Scientist: The target is a CheW-like domain-containing protein from Saccharospirillaceae: MKTPSQLKAQSITDLVASLLIPVHNKSLLVPNIVIAEVVALQMISPLPEAPSWALGSILWRGEQVPVMSFEIANSEIHGRDSEQARLAVLNAASGQSRFKYFAILVQGIPRMIKLTAADVQEDKLASLGQGERMAVITQLGKAVIPDMDYLEALLDKL

The starting design is a 65-residue minibinder: MKIFQILQILVLQTAVNYLREEPDYEKIKEAYNYFYGIYQKADEEYKPEFQSGLDKLQELIDENA

Where do they meet?

Colleague: Mostly along the binder's first helix. Its Ile3, Phe4, Ile6, Leu7, Leu10 and Val11 cover a largely hydrophobic target surface that includes Val16, Leu29, Pro31, Val120, Val136 and Ile145. Farther along, the helix reaches target Ile33 and the loop around Ala93. Binder Glu21 and Glu49 form salt bridges with target Lys100 and Arg133, respectively. All structures and outcomes here are computed predictions, so measurements might disagree.

Scientist: Call the best design so far the parent. After swapping its Glu30 to Tyr, does it bind more or less avidly?

Colleague: Apparently neither; predicted binding looks unchanged, and the parent stays. Glu30, in the second helix, only grazes target Pro4, and the aromatic ring finds no lasting partner.

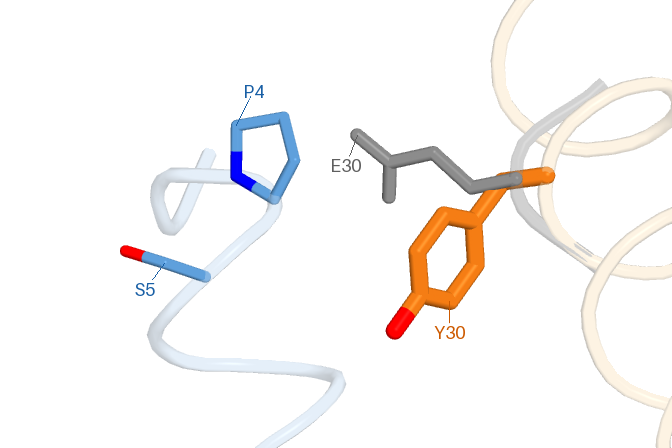
Glu30 to Tyr, with the old side chain gray, the new one orange, and target Pro4 and Ser5 blue. Each close-up shows one of several predicted models, with close polar atoms joined by dashes; the text counts only contacts that most of the models share.

Scientist: Would Glu30 to Val be a gain or a loss?

Colleague: Neither one, as modelled, so Glu30 remains. The small hydrophobic valine gives up the faint touch on target Pro4, which apparently contributes little.

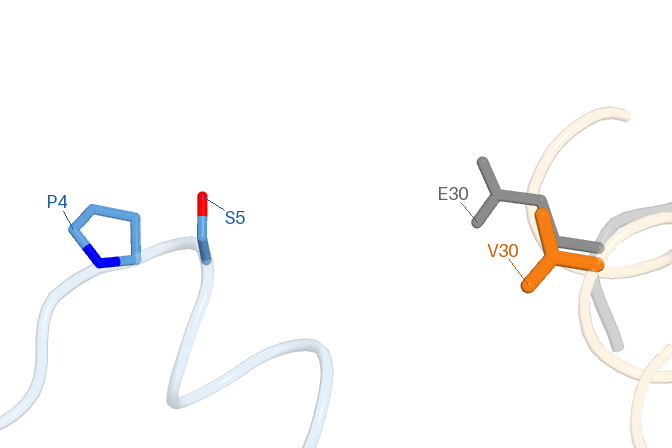
Glu30 to Val, with target Pro4 and Ser5.

Scientist: Summarise the binding consequence of the Met1 to Ser variant.

Colleague: Enhanced predicted binding, making this the parent. Either residue, at the binder's N-terminus, just brushes target Ala117, while binder Leu7 picks up target Val16. Serine often caps helices and might settle the start of this one, but its own contacts don't explain the gain.

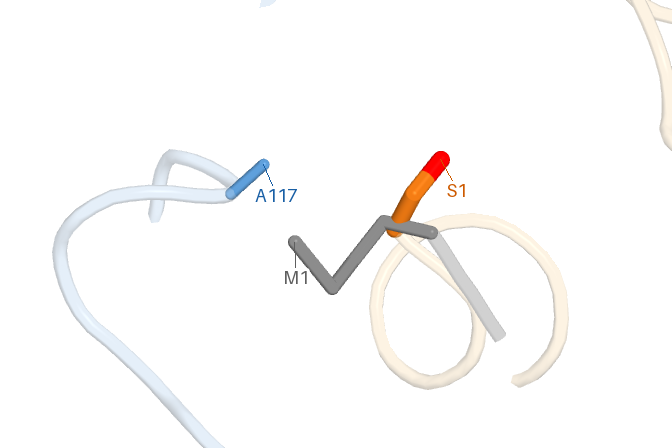
Met1 to Ser, with target Ala117.

Scientist: Is binding more or less avid after Lys41 to Thr?

Colleague: About the same in the prediction, and the swap is left behind. Neither side chain at this second-helix position keeps hold of the target, so the charge seems dispensable.

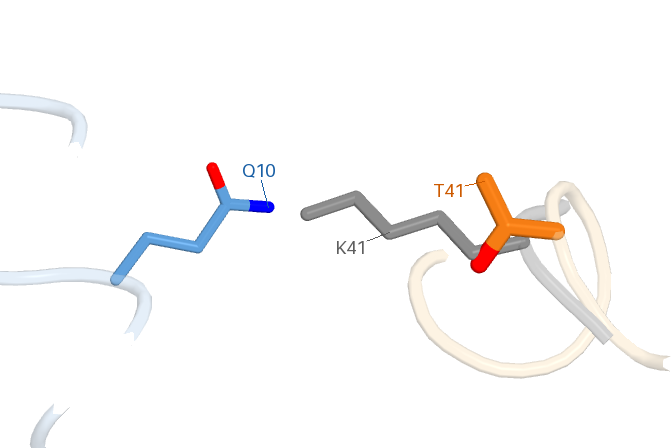
Lys41 to Thr, with target Gln10.

Scientist: Would Leu10 to Val help or hurt?

Colleague: A large predicted loss, so leucine stays. From the first helix it reaches target Pro31 and Met148, whereas the shorter valine keeps only Pro31. That probably leaves a gap in the hydrophobic interface, and valine is also less comfortable in a helix.

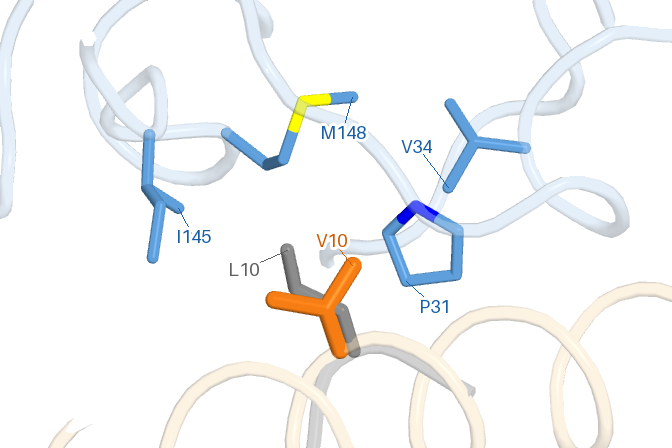
Leu10 to Val, with target Pro31, Val34, Ile145 and Met148.

Scientist: What does Ile3 to Leu do to binding?

Colleague: It greatly reduces computed binding and is dropped. Ile3, early in the first helix, rests against target Val120, Gln121 and Val136. Leucine keeps those and adds Glu122 and Met134, but binder Leu7 loses target Val16. The different branching may seat the helix less well, even though it touches more of the target.

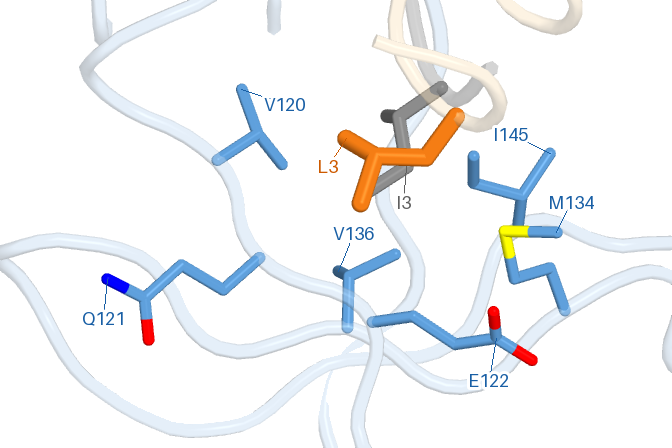
Ile3 to Leu, with target Val120, Gln121, Glu122, Met134 and Val136.

Scientist: After Gln13 to Ile, does the binder hold more or less avidly?

Colleague: Less avidly, the prediction suggests, so Gln13 stays. Both side chains lie against target Ala93 from the first helix, and binder Thr14 gains target Asn91. Those contacts don't account for the decline, though a polar residue may suit this spot beside a loop better.

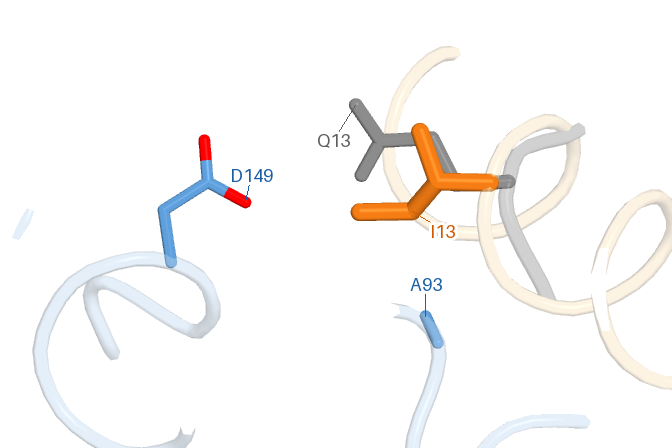
Gln13 to Ile, with target Ala93 and Asp149.

Scientist: Is Ile3 to Met a gain or a loss?

Colleague: A modelled loss, milder than with leucine, and the parent stands. Methionine retains target Val120 and Val136 but trades Gln121 for Met134 and Ile145. Binder Leu7 again loses target Val16. Hydrophobicity alone seems insufficient to reproduce isoleucine's fit.

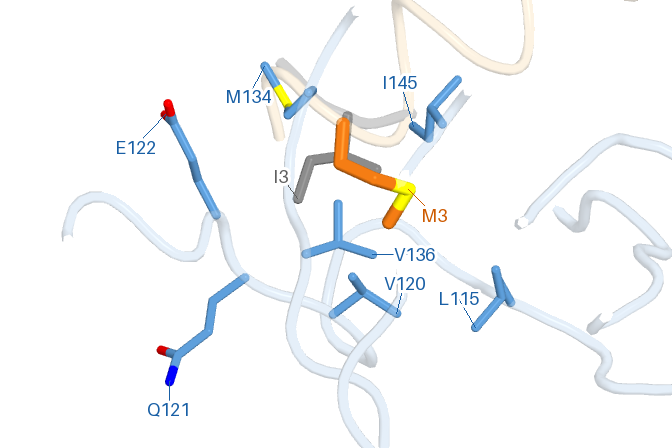
Ile3 to Met, with target Val120, Gln121, Met134, Val136 and Ile145.

Scientist: Summarise the variant combining Ile9 to Lys and Glu49 to Arg.

Colleague: Reduced predicted binding; neither is kept. In the first helix, Lys9 loses isoleucine's light contact with target Arg133. In the third, Arg49 replaces the salt bridge to that same arginine with a nearby positive charge. Binder Leu10 gains target Val34, but binder Leu7 leaves target Val16, and binder Glu21 loses its bridge to target Lys100. Repulsion is a plausible cause, though the swaps' effects can't be separated.

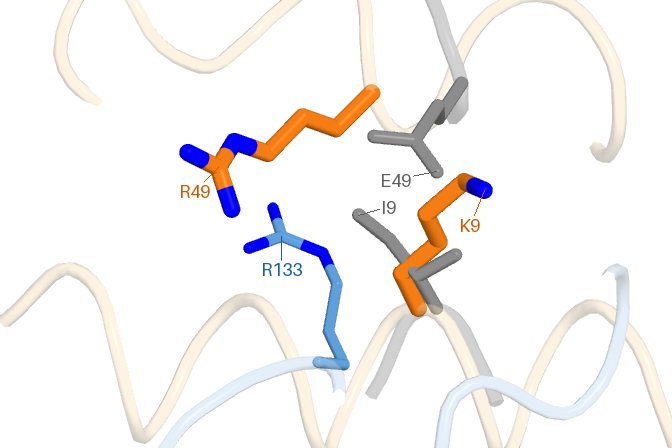
Ile9 to Lys and Glu49 to Arg, with target Arg133.

Scientist: With Ala15 to Ser and Tyr18 to Leu, is binding more or less avid?

Colleague: More avid, as computed, and both enter the parent. Tyr18 has no stable contact, while Leu18 settles against target Ile33 and Asn91, extending the first helix's packing. Ala15 skims target Ile33, and Ser15 skims both it and target Thr3. Leucine meeting a hydrophobic partner is an appealing explanation, but neither swap is tried alone.

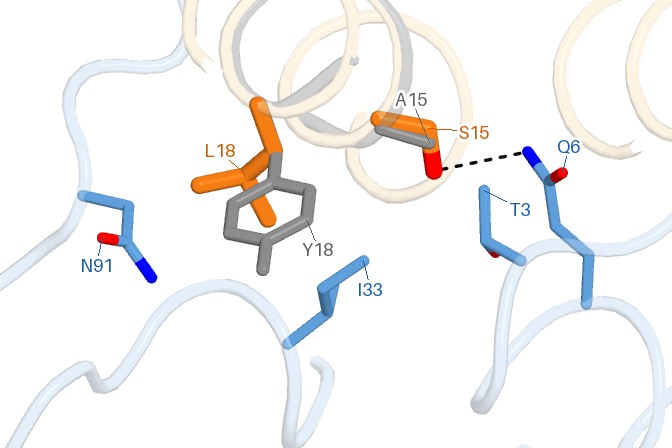
Ala15 to Ser and Tyr18 to Leu, with target Thr3, Gln6, Ile33 and Asn91.

Scientist: Would Leu7 to Phe together with Lys27 to Tyr be a gain or a loss?

Colleague: An expected loss, so both are set aside. Binder Leu7 nestles among target Val16, Leu29, Pro31 and Ile145. Phenylalanine also reaches target Ser18, Val30 and Leu115, but binder Phe4 loses target Asp14 and Leu15. In the second helix, Tyr27 exchanges lysine's glancing contacts with target Met1 and Pro4 for the target's own Leu7. The ring at position 7 may crowd the interface, though either swap could be responsible.

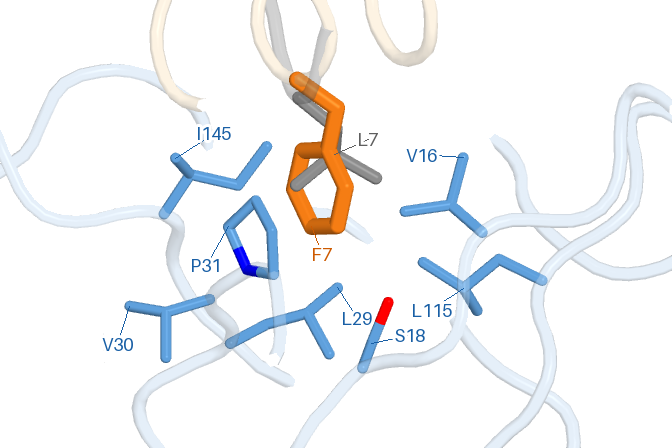
Leu7 to Phe, with target Val16, Ser18, Leu29, Val30, Pro31, Leu115 and Ile145.

Scientist: What is the consequence of Glu30 to Asp?

Colleague: Unaltered predicted binding, and no change of parent. Here Glu30 lightly touches target Lys2, a contact the shorter aspartate lacks. Binder Glu49 also comes near the like-charged target Asp149, without evident cost.

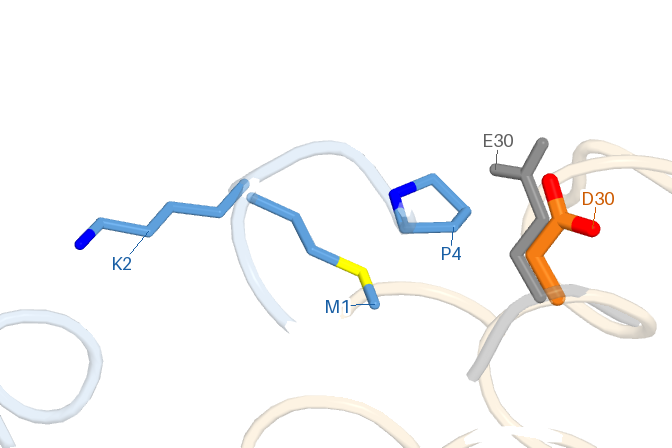
Glu30 to Asp, with target Met1, Lys2 and Pro4.

Scientist: After Asn17 to Lys, does it bind more or less avidly?

Colleague: More avidly, by the prediction, and this becomes the parent. Asn17, late in the first helix, hydrogen-bonds to the backbone of target Ala92, Ala93 and Ser94. Lysine instead bonds to target Asn91 and the backbone of target Lys100, lying along both residues as well as Ala92 and Ala93. Its long chain probably supplies packing while delivering the amine to acceptors. Binder Thr14 gains target Asn91, while binder Ile3, Leu18 and Glu21 give up packing against target Met134, Asn91 and Lys100, respectively.

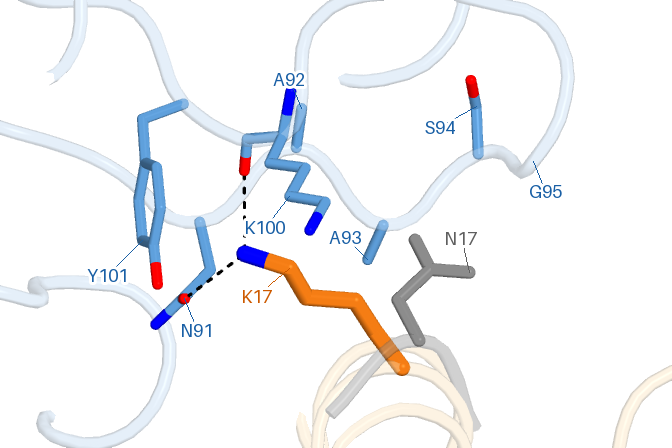
Asn17 to Lys, with target Asn91, Ala92, Ala93, Ser94 and Lys100.

Scientist: Is Ile3 to Lys plus Ile6 to Met a gain or a loss?

Colleague: Neither, as modelled, so both isoleucines stay. Lys3 keeps target Glu122 and adds Met134, but leaves Val120, Gln121 and Val136. A helical turn along, binder Met6 preserves isoleucine's contacts with target Arg133, Met134 and Ile145. Binder Ser1 gains hydrogen bonds to the backbone of target Ala117 and Val120, which may offset the lost packing.

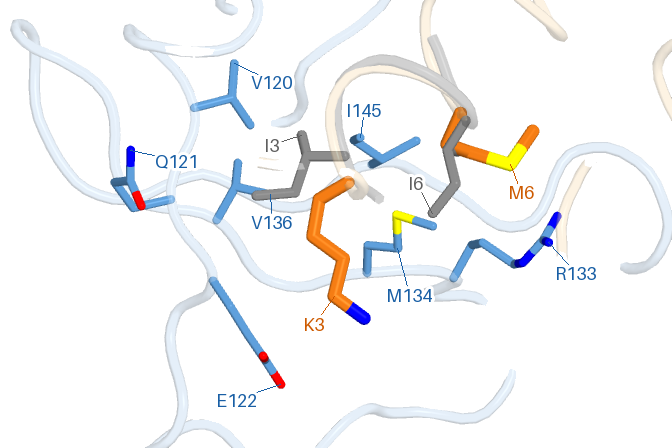
Ile3 to Lys and Ile6 to Met, with target Val120, Glu122, Arg133, Met134, Val136 and Ile145.

Scientist: Sum up the Thr14 to Met variant.

Colleague: Reduced computed binding, so threonine remains. It sits in the first helix against target Ile33 and Asn91. Methionine extends to target Val34 and Ala93 too, but binder Lys17 stops resting on target Lys100. The added bulk may disturb that neighbouring binder lysine.

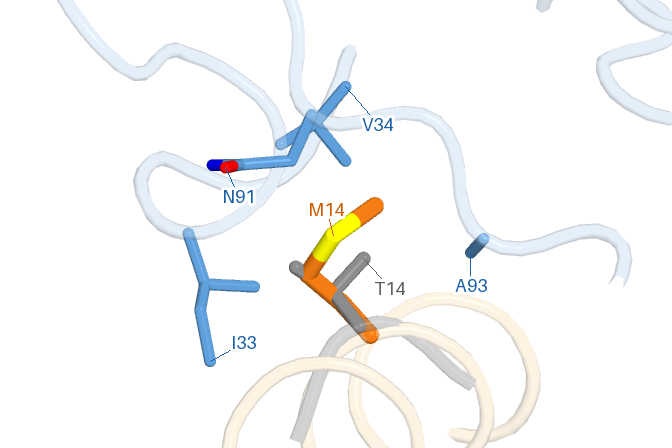
Thr14 to Met, with target Ile33, Val34, Asn91 and Ala93.

Scientist: Does Lys17 to Glu make binding more or less avid?

Colleague: Far less avid in the prediction, and lysine stays. Glutamate retains only target Ala93, losing the hydrogen bonds to target Asn91 and Lys100. The binder shifts position, its Phe4 leaving target Leu15 and its Leu7 leaving target Leu29. Unlike lysine or asparagine, a charged glutamate side chain cannot donate hydrogen bonds, which probably matters beside backbone carbonyls.

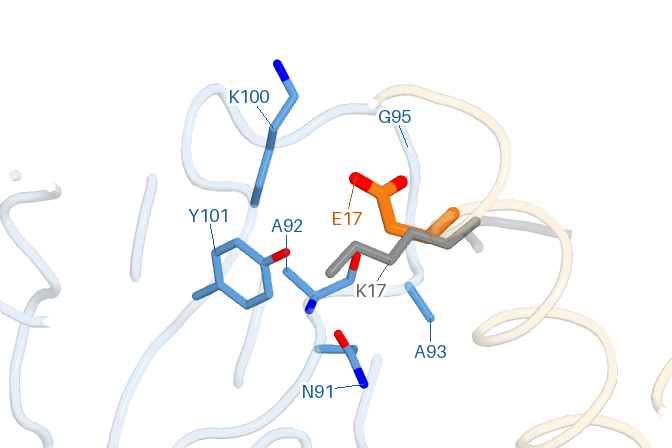
Lys17 to Glu, with target Asn91, Ala92, Ala93 and Lys100.

Scientist: Would Tyr34 to Ala be a gain or a loss?

Colleague: Neither is predicted, and the parent stands. This second-helix tyrosine only grazes target Thr13 in the parent, while alanine meets target Ala9. Binder Phe4 gains target Thr13, binder Phe35 meets target Ile12, and binder Gln8 bonds to that isoleucine's backbone. The ring seems dispensable, or these adjustments make up for it.

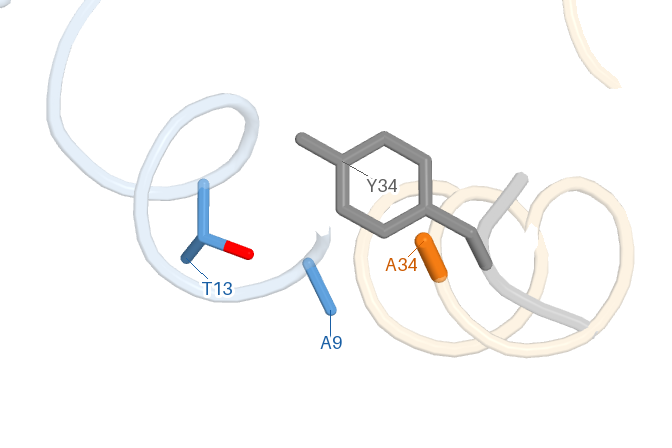
Tyr34 to Ala, with target Ala9 and Thr13.

Scientist: Summarise Leu18 to Ile combined with Tyr46 to Phe.

Colleague: Essentially unaltered modelled binding, so neither is adopted. Isoleucine covers target Ile33 as leucine does. In the third helix, Tyr46 brushes target Arg133 and Met134, and phenylalanine brushes only Arg133. These conservative swaps appear to preserve what matters.

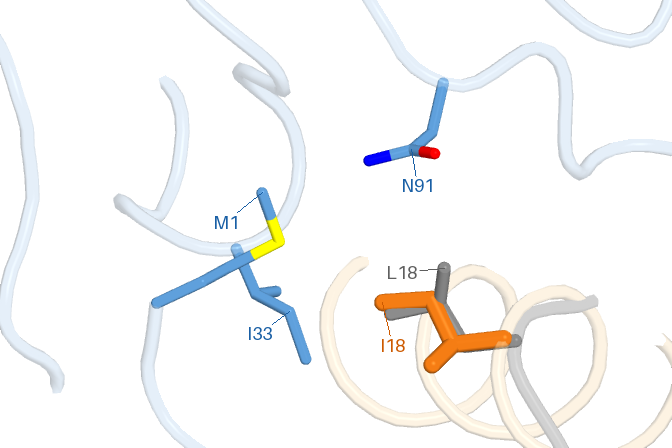
Leu18 to Ile, with target Met1, Ile33 and Asn91.

Scientist: Which design ranks best overall?

Colleague: The one carrying Met1 to Ser, Ala15 to Ser, Asn17 to Lys and Tyr18 to Leu. It is predicted to bind far better than the start, with a confidently modelled interface.

Its sequence is: SKIFQILQILVLQTSVKLLREEPDYEKIKEAYNYFYGIYQKADEEYKPEFQSGLDKLQELIDENA

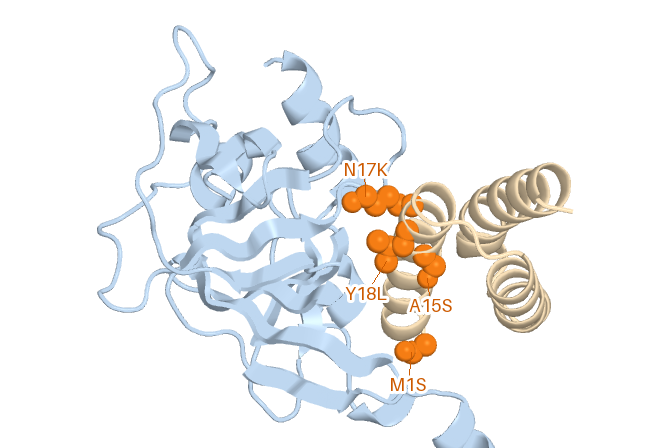
The whole final complex, with the target pale blue, the binder pale orange, and side chains that differ from the start as orange spheres.

Scientist: What does this target want from a binder?

Colleague: The predictions favor a first helix with closely fitted hydrophobic side chains: Ile3 against target Val120 and Val136, Leu7 against target Leu29 and Pro31, and Leu10 long enough to reach target Met148. Binder Phe4, Ile6 and Val11 complete that face, though none is varied alone. Farther along, they favor a compact Thr14, a long hydrogen-bond donor at 17 for target Asn91 and the Lys100 backbone, and probably leucine or isoleucine at 18 against target Ile33.

They disfavor valine at binder position 10, glutamate at 17, leucine or methionine at 3, isoleucine at 13 and methionine at 14. Paired swaps suggest, less firmly, avoiding an aromatic ring at 7 and positive charge near target Arg133, where binder Glu49 makes its salt bridge. Binder positions 30, 34 and 41 tolerate the swaps tried. Along the first helix, fit appears to matter more than simply touching more of the target.